# Substitutions in a minibinder against a response regulatory domain

The target is a response regulatory domain-containing protein from Actinomycetes.

Target sequence: MEIMVLQFGRLRCLIVDDSPRFSDTARRLLERQGITVVGTASNTADAVRSAAELQPDVILVDVELGAESGFELAERLDEDAFPAAVILISTHAEQDLADLIAGSPAVGFVSKSELSSEAIRDLLGAGDGTEGEPVAPVSGPRGR

Starting binder: QSPEERTVKLLRRLIKIILSIYKSARRAGASRETLKPIRRVIAELQKLYFRSIKRLREREAAAQ

Computed backbone of the complex, before any changes:
Amino acid sequence: MEIMVLQFGRLRCLIVDDSPRFSDTARRLLERQGITVVGTASNTADAVRSAAELQPDVILVDVELGAESGFELAERLDEDAFPAAVILISTHAEQDLADLIAGSPAVGFVSKSELSSEAIRDLLGAGDGTEGEPVAPVSGPRGR
Amino acid sequence: QSPEERTVKLLRRLIKIILSIYKSARRAGASRETLKPIRRVIAELQKLYFRSIKRLREREAAAQ
Repeated sequence: MEIMVLQFGRLRCLIVDDSPRFSDTARRLLERQGITVVGTASNTADAVRSAAELQPDVILVDVELGAESGFELAERLDEDAFPAAVILISTHAEQDLADLIAGSPAVGFVSKSELSSEAIRDLLGAGDGTEGEPVAPVSGPRGR
Repeated sequence: QSPEERTVKLLRRLIKIILSIYKSARRAGASRETLKPIRRVIAELQKLYFRSIKRLREREAAAQ
């Protein structure tokens, strides 16, 4: 079985979390690891608006979104046929949320303490299209 | 079984039931007006679930 065609370019990520401290920390982490954070949102209404305007590849959604549920946001994005993949994030253990995750249209779940570009890419089933290049583009201009 | 464990199990069951109703209504072509209140009920149950599971895990940690 051959590996599927690798995607090119940096993933574009929208972070949906009601904690500015977490969103800032996650942005710095993910950008250092080669993911472009195109924006953040702290509630459902802003998240839907930002997803439409920014057209991210992936949306990270905290399951506890202030007075709202991130599971509800995931359902709403799916109902409206947004193309971005949704990944749920939480400080709760995955096993405590397993039934809720299984019922969700999200593509997967990552604990906030284990959030990384690798975890995101594993859930999406794709790499960045360059092997052995963790931080900088190759010197050749093609394929970047 | 502790009351906390019983509450967590009940909320899981309720969420599953109402999510099934939502997905069935959606497959049947229900309007956004019909679907929205169902989603909101699910979200309220999920918020109760998050509080209940947090309490259960804190109690378990304190008992060690």

Every structure and binding effect here is computed, not measured.

## Round 1: Y22F

The starting design is our first reference. Its Y22, on helix 1, hydrogen-bonds to target E79. With Y22F, the binder is predicted to bind far less readily, so the substitution is dropped. No reliable complex emerges, probably because phenylalanine lacks the hydroxyl that bonds to E79.

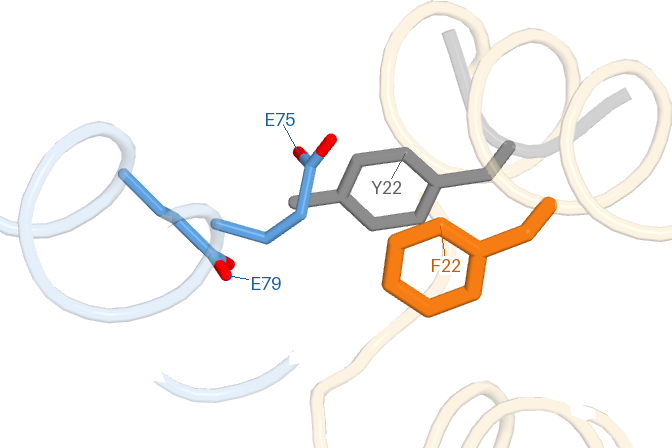
Y22F, with the old side chain gray, the new one orange, and target E75 and E79 blue. Here and below, any dashes link polar atoms that lie close in one sampled model; the text follows the consensus of the predictions, so the two can differ.

## Round 2: F50Y

Binder F50, on helix 2, nestles against target V63, E64, F71 and L97. In short, Y22's neighbour helix fares much worse with F50Y: predicted binding drops sharply. The binder's placement becomes uncertain; this largely nonpolar patch may not accommodate a hydroxyl.

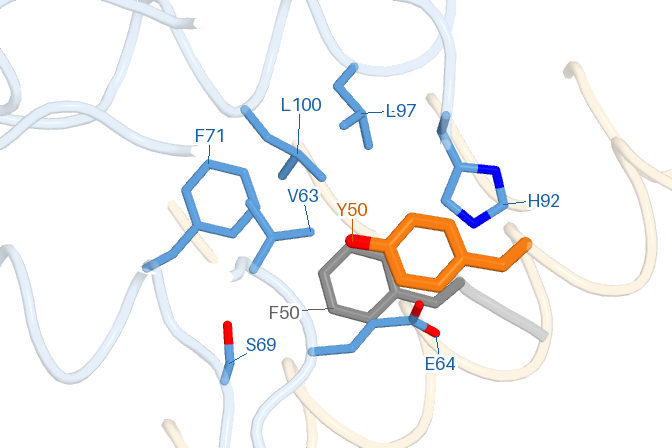
F50Y among target V63, F71 and L97.

## Round 3: K16F+Y22F+I53S

Binder K16 forms a salt bridge with target D99, Y22 bonds to E79, and I53 rests against D96. Benchmarked against the reference, the variant ranks far lower for predicted binding. Its contacts are unresolved, and Y22F alone could account for the loss.

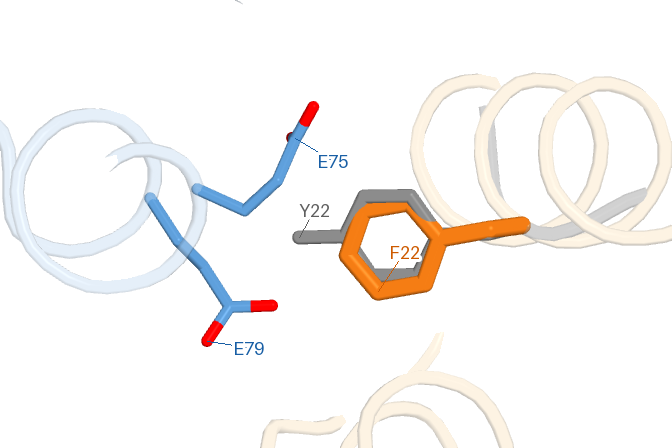
Y22F overlaid on the reference pose, near target E75 and E79.

## Round 4: R26Y+R39Q+Q46W

Binder R26 pairs with target D78, and R39 with E72 and E79, while Q46 hydrogen-bonds to target S69 and touches F71. The computed verdict is greatly reduced binding. No dependable pose remains. Removing two positive charges opposite an acidic surface may hurt, as may tryptophan's bulk.

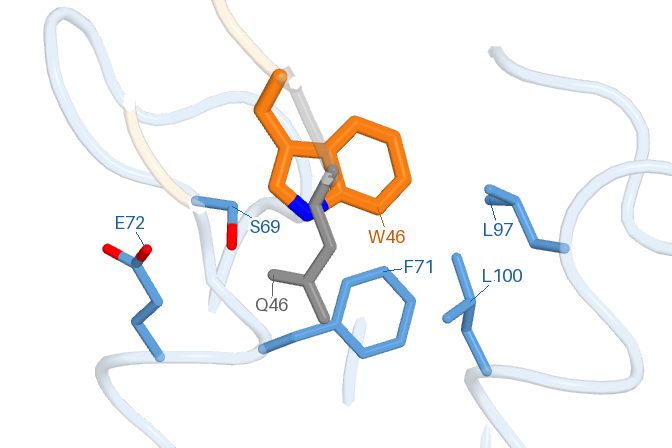
Q46W beside target S69, F71 and E72.

## Round 5: L35V+F50P+I53E

On helix 2, L35 grazes target E79, F50 covers the nonpolar patch, and I53 meets target D96. Relative to the reference, this is predicted to be a much poorer binder. It cannot be placed reliably. Proline may disrupt the helix, and glutamate may repel D96.

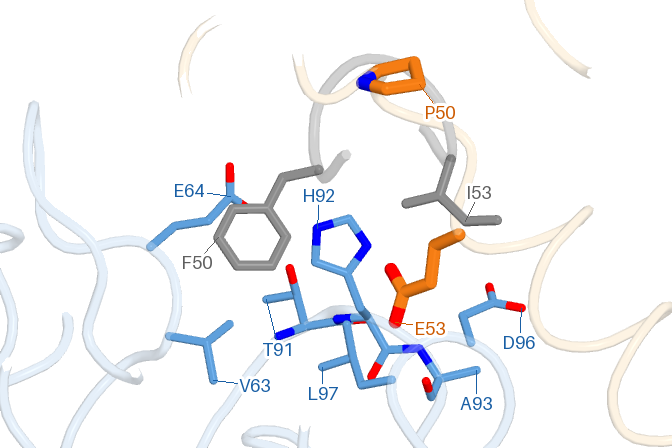
F50P and I53E overlaid on the reference pose, near target V63, D96 and L97.

## Round 6: L19K+L35Y+I53N

Binder L19 lies against target G103, L35 brushes E79, and I53 touches D96. So substituted, the binder is expected to bind far less readily. Its position is unclear. Three aliphatic side chains become more polar, possibly costing packing, but none can be singled out.

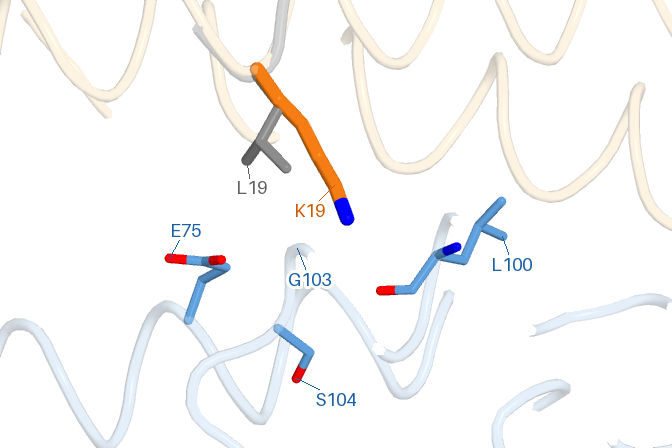
L19K overlaid on the reference pose, near target E75 and G103.

## Round 7: R32Y

Binder R32, on helix 2, makes a salt bridge with target D80. The short version for R32Y: much worse predicted binding. There is no trustworthy complex, plausibly because neutral tyrosine cannot replace the charge pair.

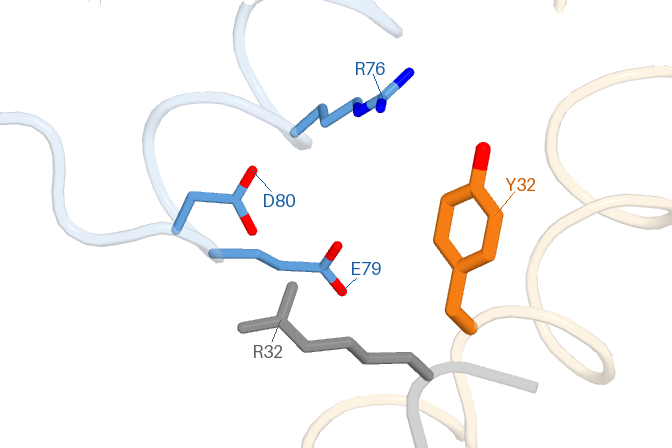
R32Y beside target R76, E79 and D80.

## Round 8: L19H+L35V+E44A

Binder L19 touches target G103 and L35 skims E79, while binder E44 has no lasting partner. Against the reference, this variant ranks far lower for modelled binding. Without a reliable pose, contacts cannot identify the cause.

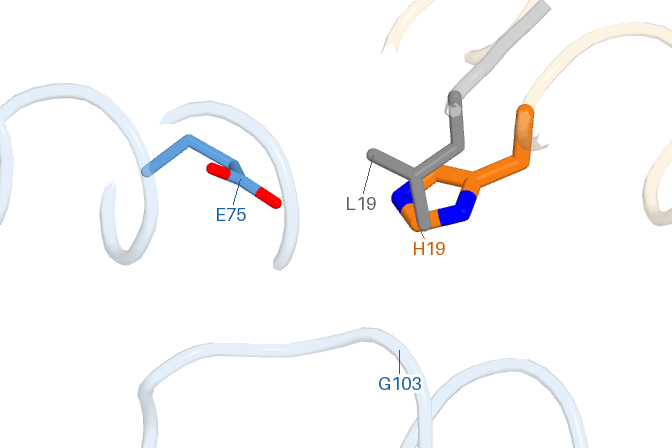
L19H near target E75 and G103.

## Round 9: R26Y

Binder R26, on helix 1, lies along target D78 and E79, engaging both the charge and backbone of D78. The verdict on R26Y is sharply reduced predicted binding. The arrangement becomes uncertain, suggesting that a ring cannot stand in for arginine's charge and reach.

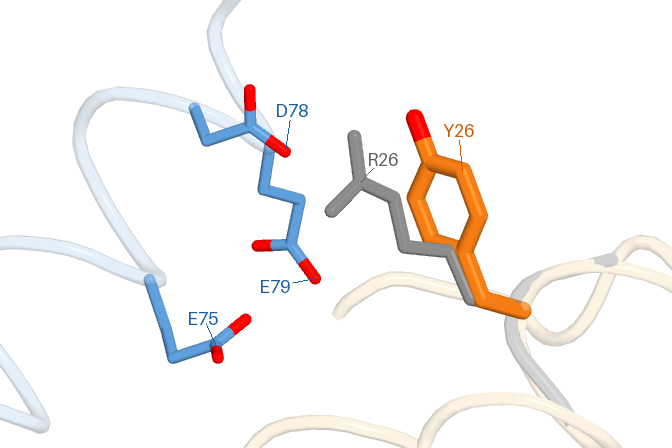
R26Y overlaid on the reference pose, near target D78 and E79.

## Round 10: L19H+K47V+F50R

Binder L19 meets target G103, K47 hydrogen-bonds to the backbone of A67, and F50 occupies the nonpolar patch. Relative to the reference, the combination makes a far poorer predicted binder. No clear complex forms. A charge in that patch is a plausible cause, though not an isolated one.

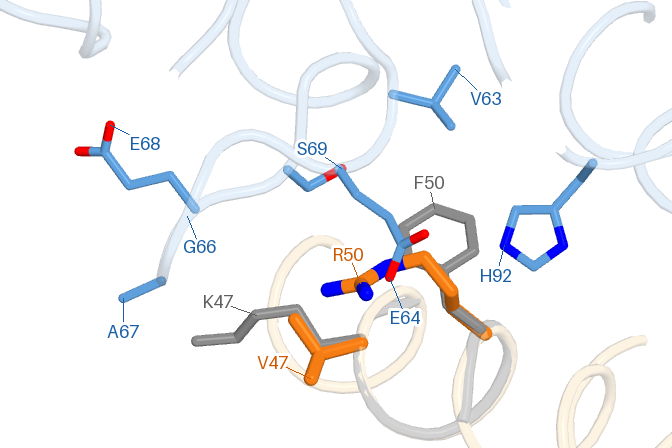
F50R and K47V overlaid on the reference pose, near target V63, E64 and A67.

## Round 11: R32D+F50P+R57H

Binder R32 and R57 pair with target D80 and D96 respectively, and F50 touches the nonpolar patch between them. The variant is predicted to bind much less readily. Its contacts are unknown, but aspartate may repel D80, proline may distort helix 2, and histidine is mostly uncharged.

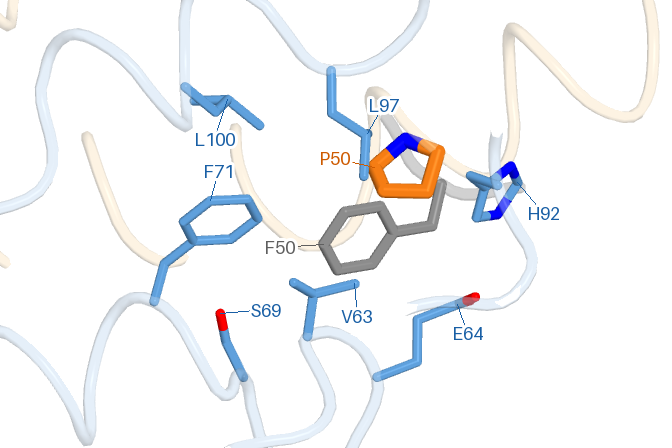
F50P facing target V63, F71 and L97.

## Round 12: F50H

Histidine replaces the binder's phenyl ring against target V63, E64, F71 and L97. In brief, expect much worse binding. The pose is unreliable; a smaller, more polar ring probably covers this surface poorly.

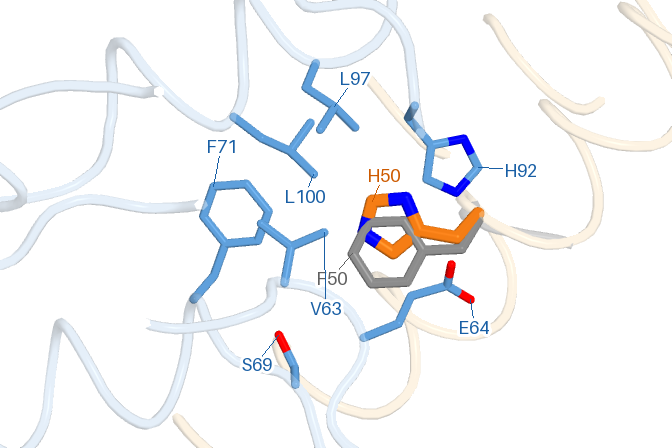
F50H overlaid on the reference pose, near target V63, F71 and L97.

## Round 13: R39H

Binder R39, on helix 2, bridges to target E72 and E79. Compared with the reference, R39H ranks far lower for computed binding. No convincing interface results, perhaps because histidine is too short and too weakly charged for these carboxylates.

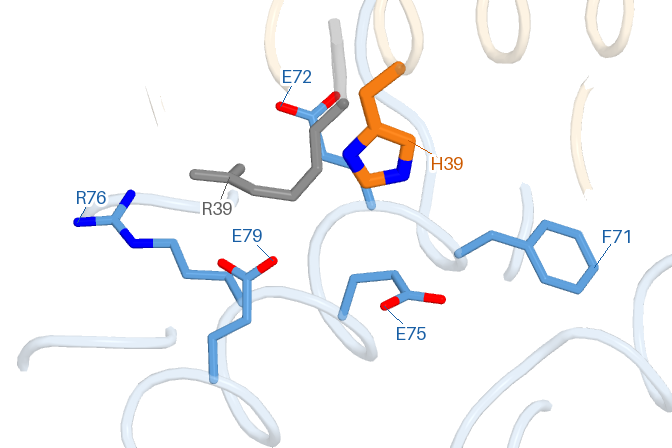
R39H beside target E72, R76 and E79.

## Round 14: F50N

Binder F50, seated against target V63, E64, F71 and L97, becomes asparagine. The predicted verdict is greatly reduced binding. Placement is again doubtful, and a small amide presumably offers too little nonpolar surface.

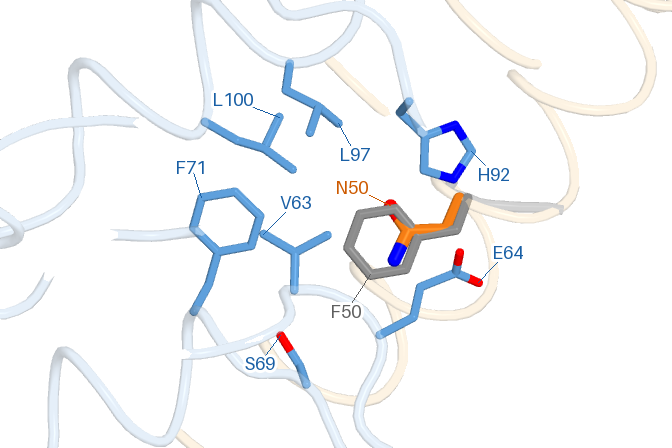
F50N overlaid on the reference pose, near target V63, F71 and L97.

## Round 15: L35V

Binder L35 makes only glancing contact with target E79. Relative to the reference, still the starting design, L35V makes a much poorer binder in the prediction. The pose becomes uncertain, which so light a contact hardly explains; valine's weaker helix preference may matter. This substitution could also account for rounds 5 and 8.

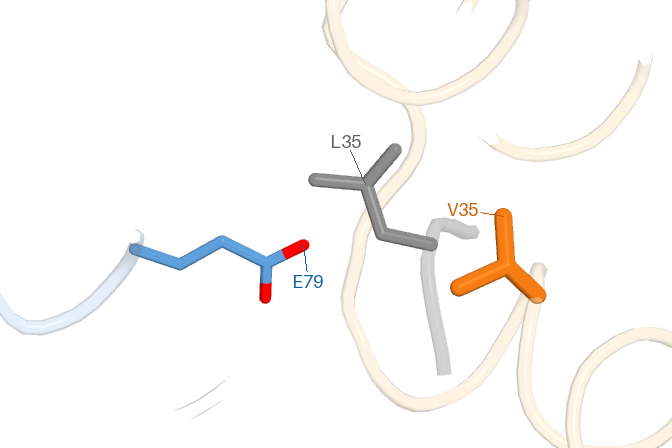
L35V beside target E79.

## Round 16: A43G

Binder A43, midway along helix 2, rests against target E72. With A43G, the binder is predicted to bind far more readily, and it becomes the reference.

G43 only brushes target S69 and E72, and two salt bridges disappear: binder K23 to target E75, and binder R39 to target E72. Removing the methyl group may let the helix settle more comfortably against the target, outweighing both those losses and glycine's usual cost to a helix.

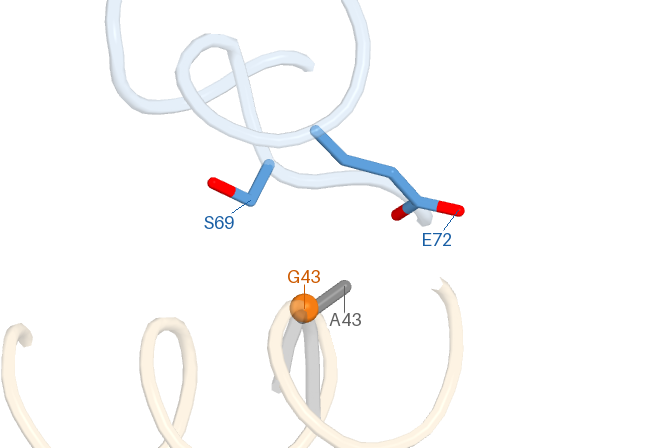
A43G beside target S69 and E72.

## Round 17: R51H

Binder R51, on helix 2, has no persistent contact with the target. The short version for R51H: better predicted binding, so it joins A43G in the reference. H51 has no steady partner either, so contacts leave the gain unexplained.

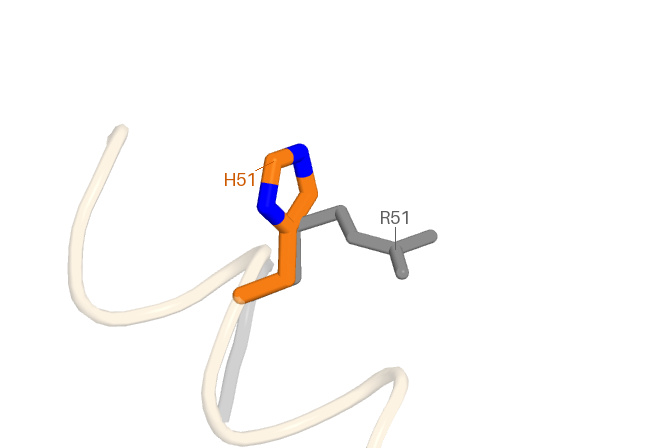
R51H, with no target residue close enough to draw.

## Round 18: I18Q

Binder I18, on helix 1, makes no steady target contact. Benchmarked against the reference, I18Q ranks far lower for predicted binding and is dropped. Q18 gains no partner, while binder R12 loses its salt bridge to target D99. The effect seems indirect, perhaps through disturbed packing between the binder's helices.

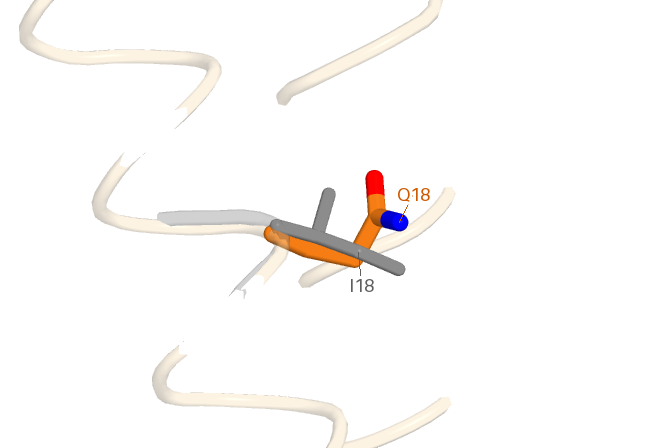
I18Q, with no target residue near enough to show.

## Round 19: R12K+L19H+K47V

Binder R12 pairs with target D99, and L19 touches G103. Binder K47 bonds to the backbone of target A67 and lies against A67 and E68. The verdict is improved predicted binding, and all three substitutions are kept.

K12 still touches D99 but forms no salt bridge. H19 keeps the G103 contact and adds a hydrogen bond to target E75, while V47 settles against target E68 and S69. Binder F50 now also reaches S69, and binder R39 approaches the like charge of target R76. The new bond and packing may outweigh the costs, but no single substitution can be credited. L19H and K47V also appear in round 10, which strengthens the suspicion of F50R there, although the reference differs.

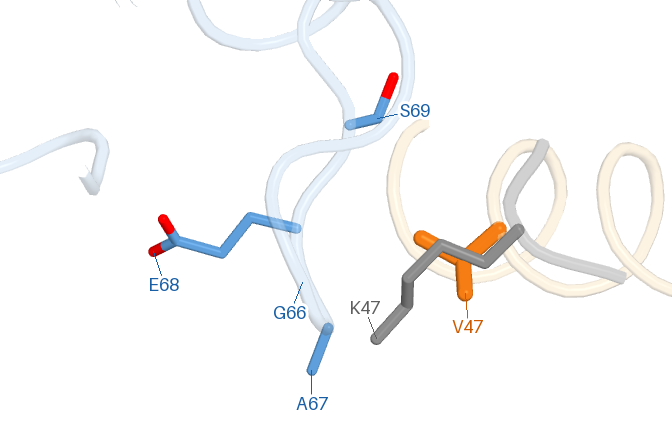
K47V beside target A67, E68 and S69.

## The resulting design

The best design carries R12K+L19H+A43G+K47V+R51H. Its interface is confidently modelled, and its predicted binding is far better than the starting design's.

Final binder: QSPEERTVKLLKRLIKIIHSIYKSARRAGASRETLKPIRRVIGELQVLYFHSIKRLREREAAAQ

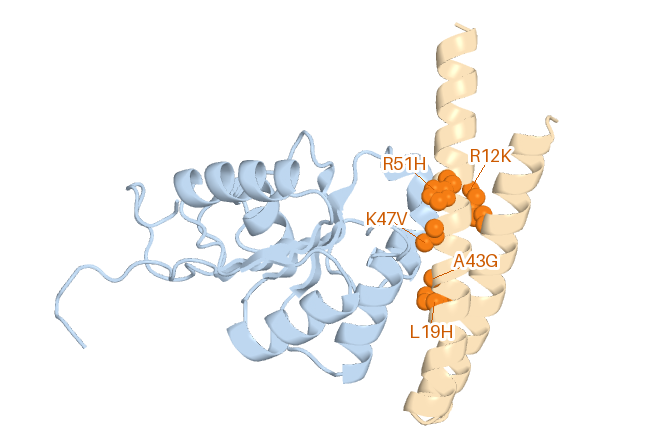
The final complex, with the target pale blue, the binder pale orange, and side chains that differ from the start as orange spheres.

## What this target wants from a binder

The predictions favor phenylalanine at binder position 50, against the target's nonpolar V63, F71, L97 and L100. They also favor long, positive side chains opposite the target's acids: binder R26 with E75 and D78, R32 with D80, and R39 with E79. Binder K54 and R57 pair with target E64 and D96, though neither is tested alone.

Hydrogen bonds complete the interface. Binder Y22 appears to need its hydroxyl for target E79, while H19, Q46 and Y49 bond to target E75, S69 and the D96 backbone respectively. Glycine is favored over alanine at binder position 43, and histidine over arginine at 51; K12, H19 and V47 are supported only as a group.

The predictions argue against polar replacements for F50, even tyrosine, and against giving up the arginines at 26, 32 or 39. They also disfavor I18Q and L35V, a reminder that a residue with little or no target contact is not necessarily free to change.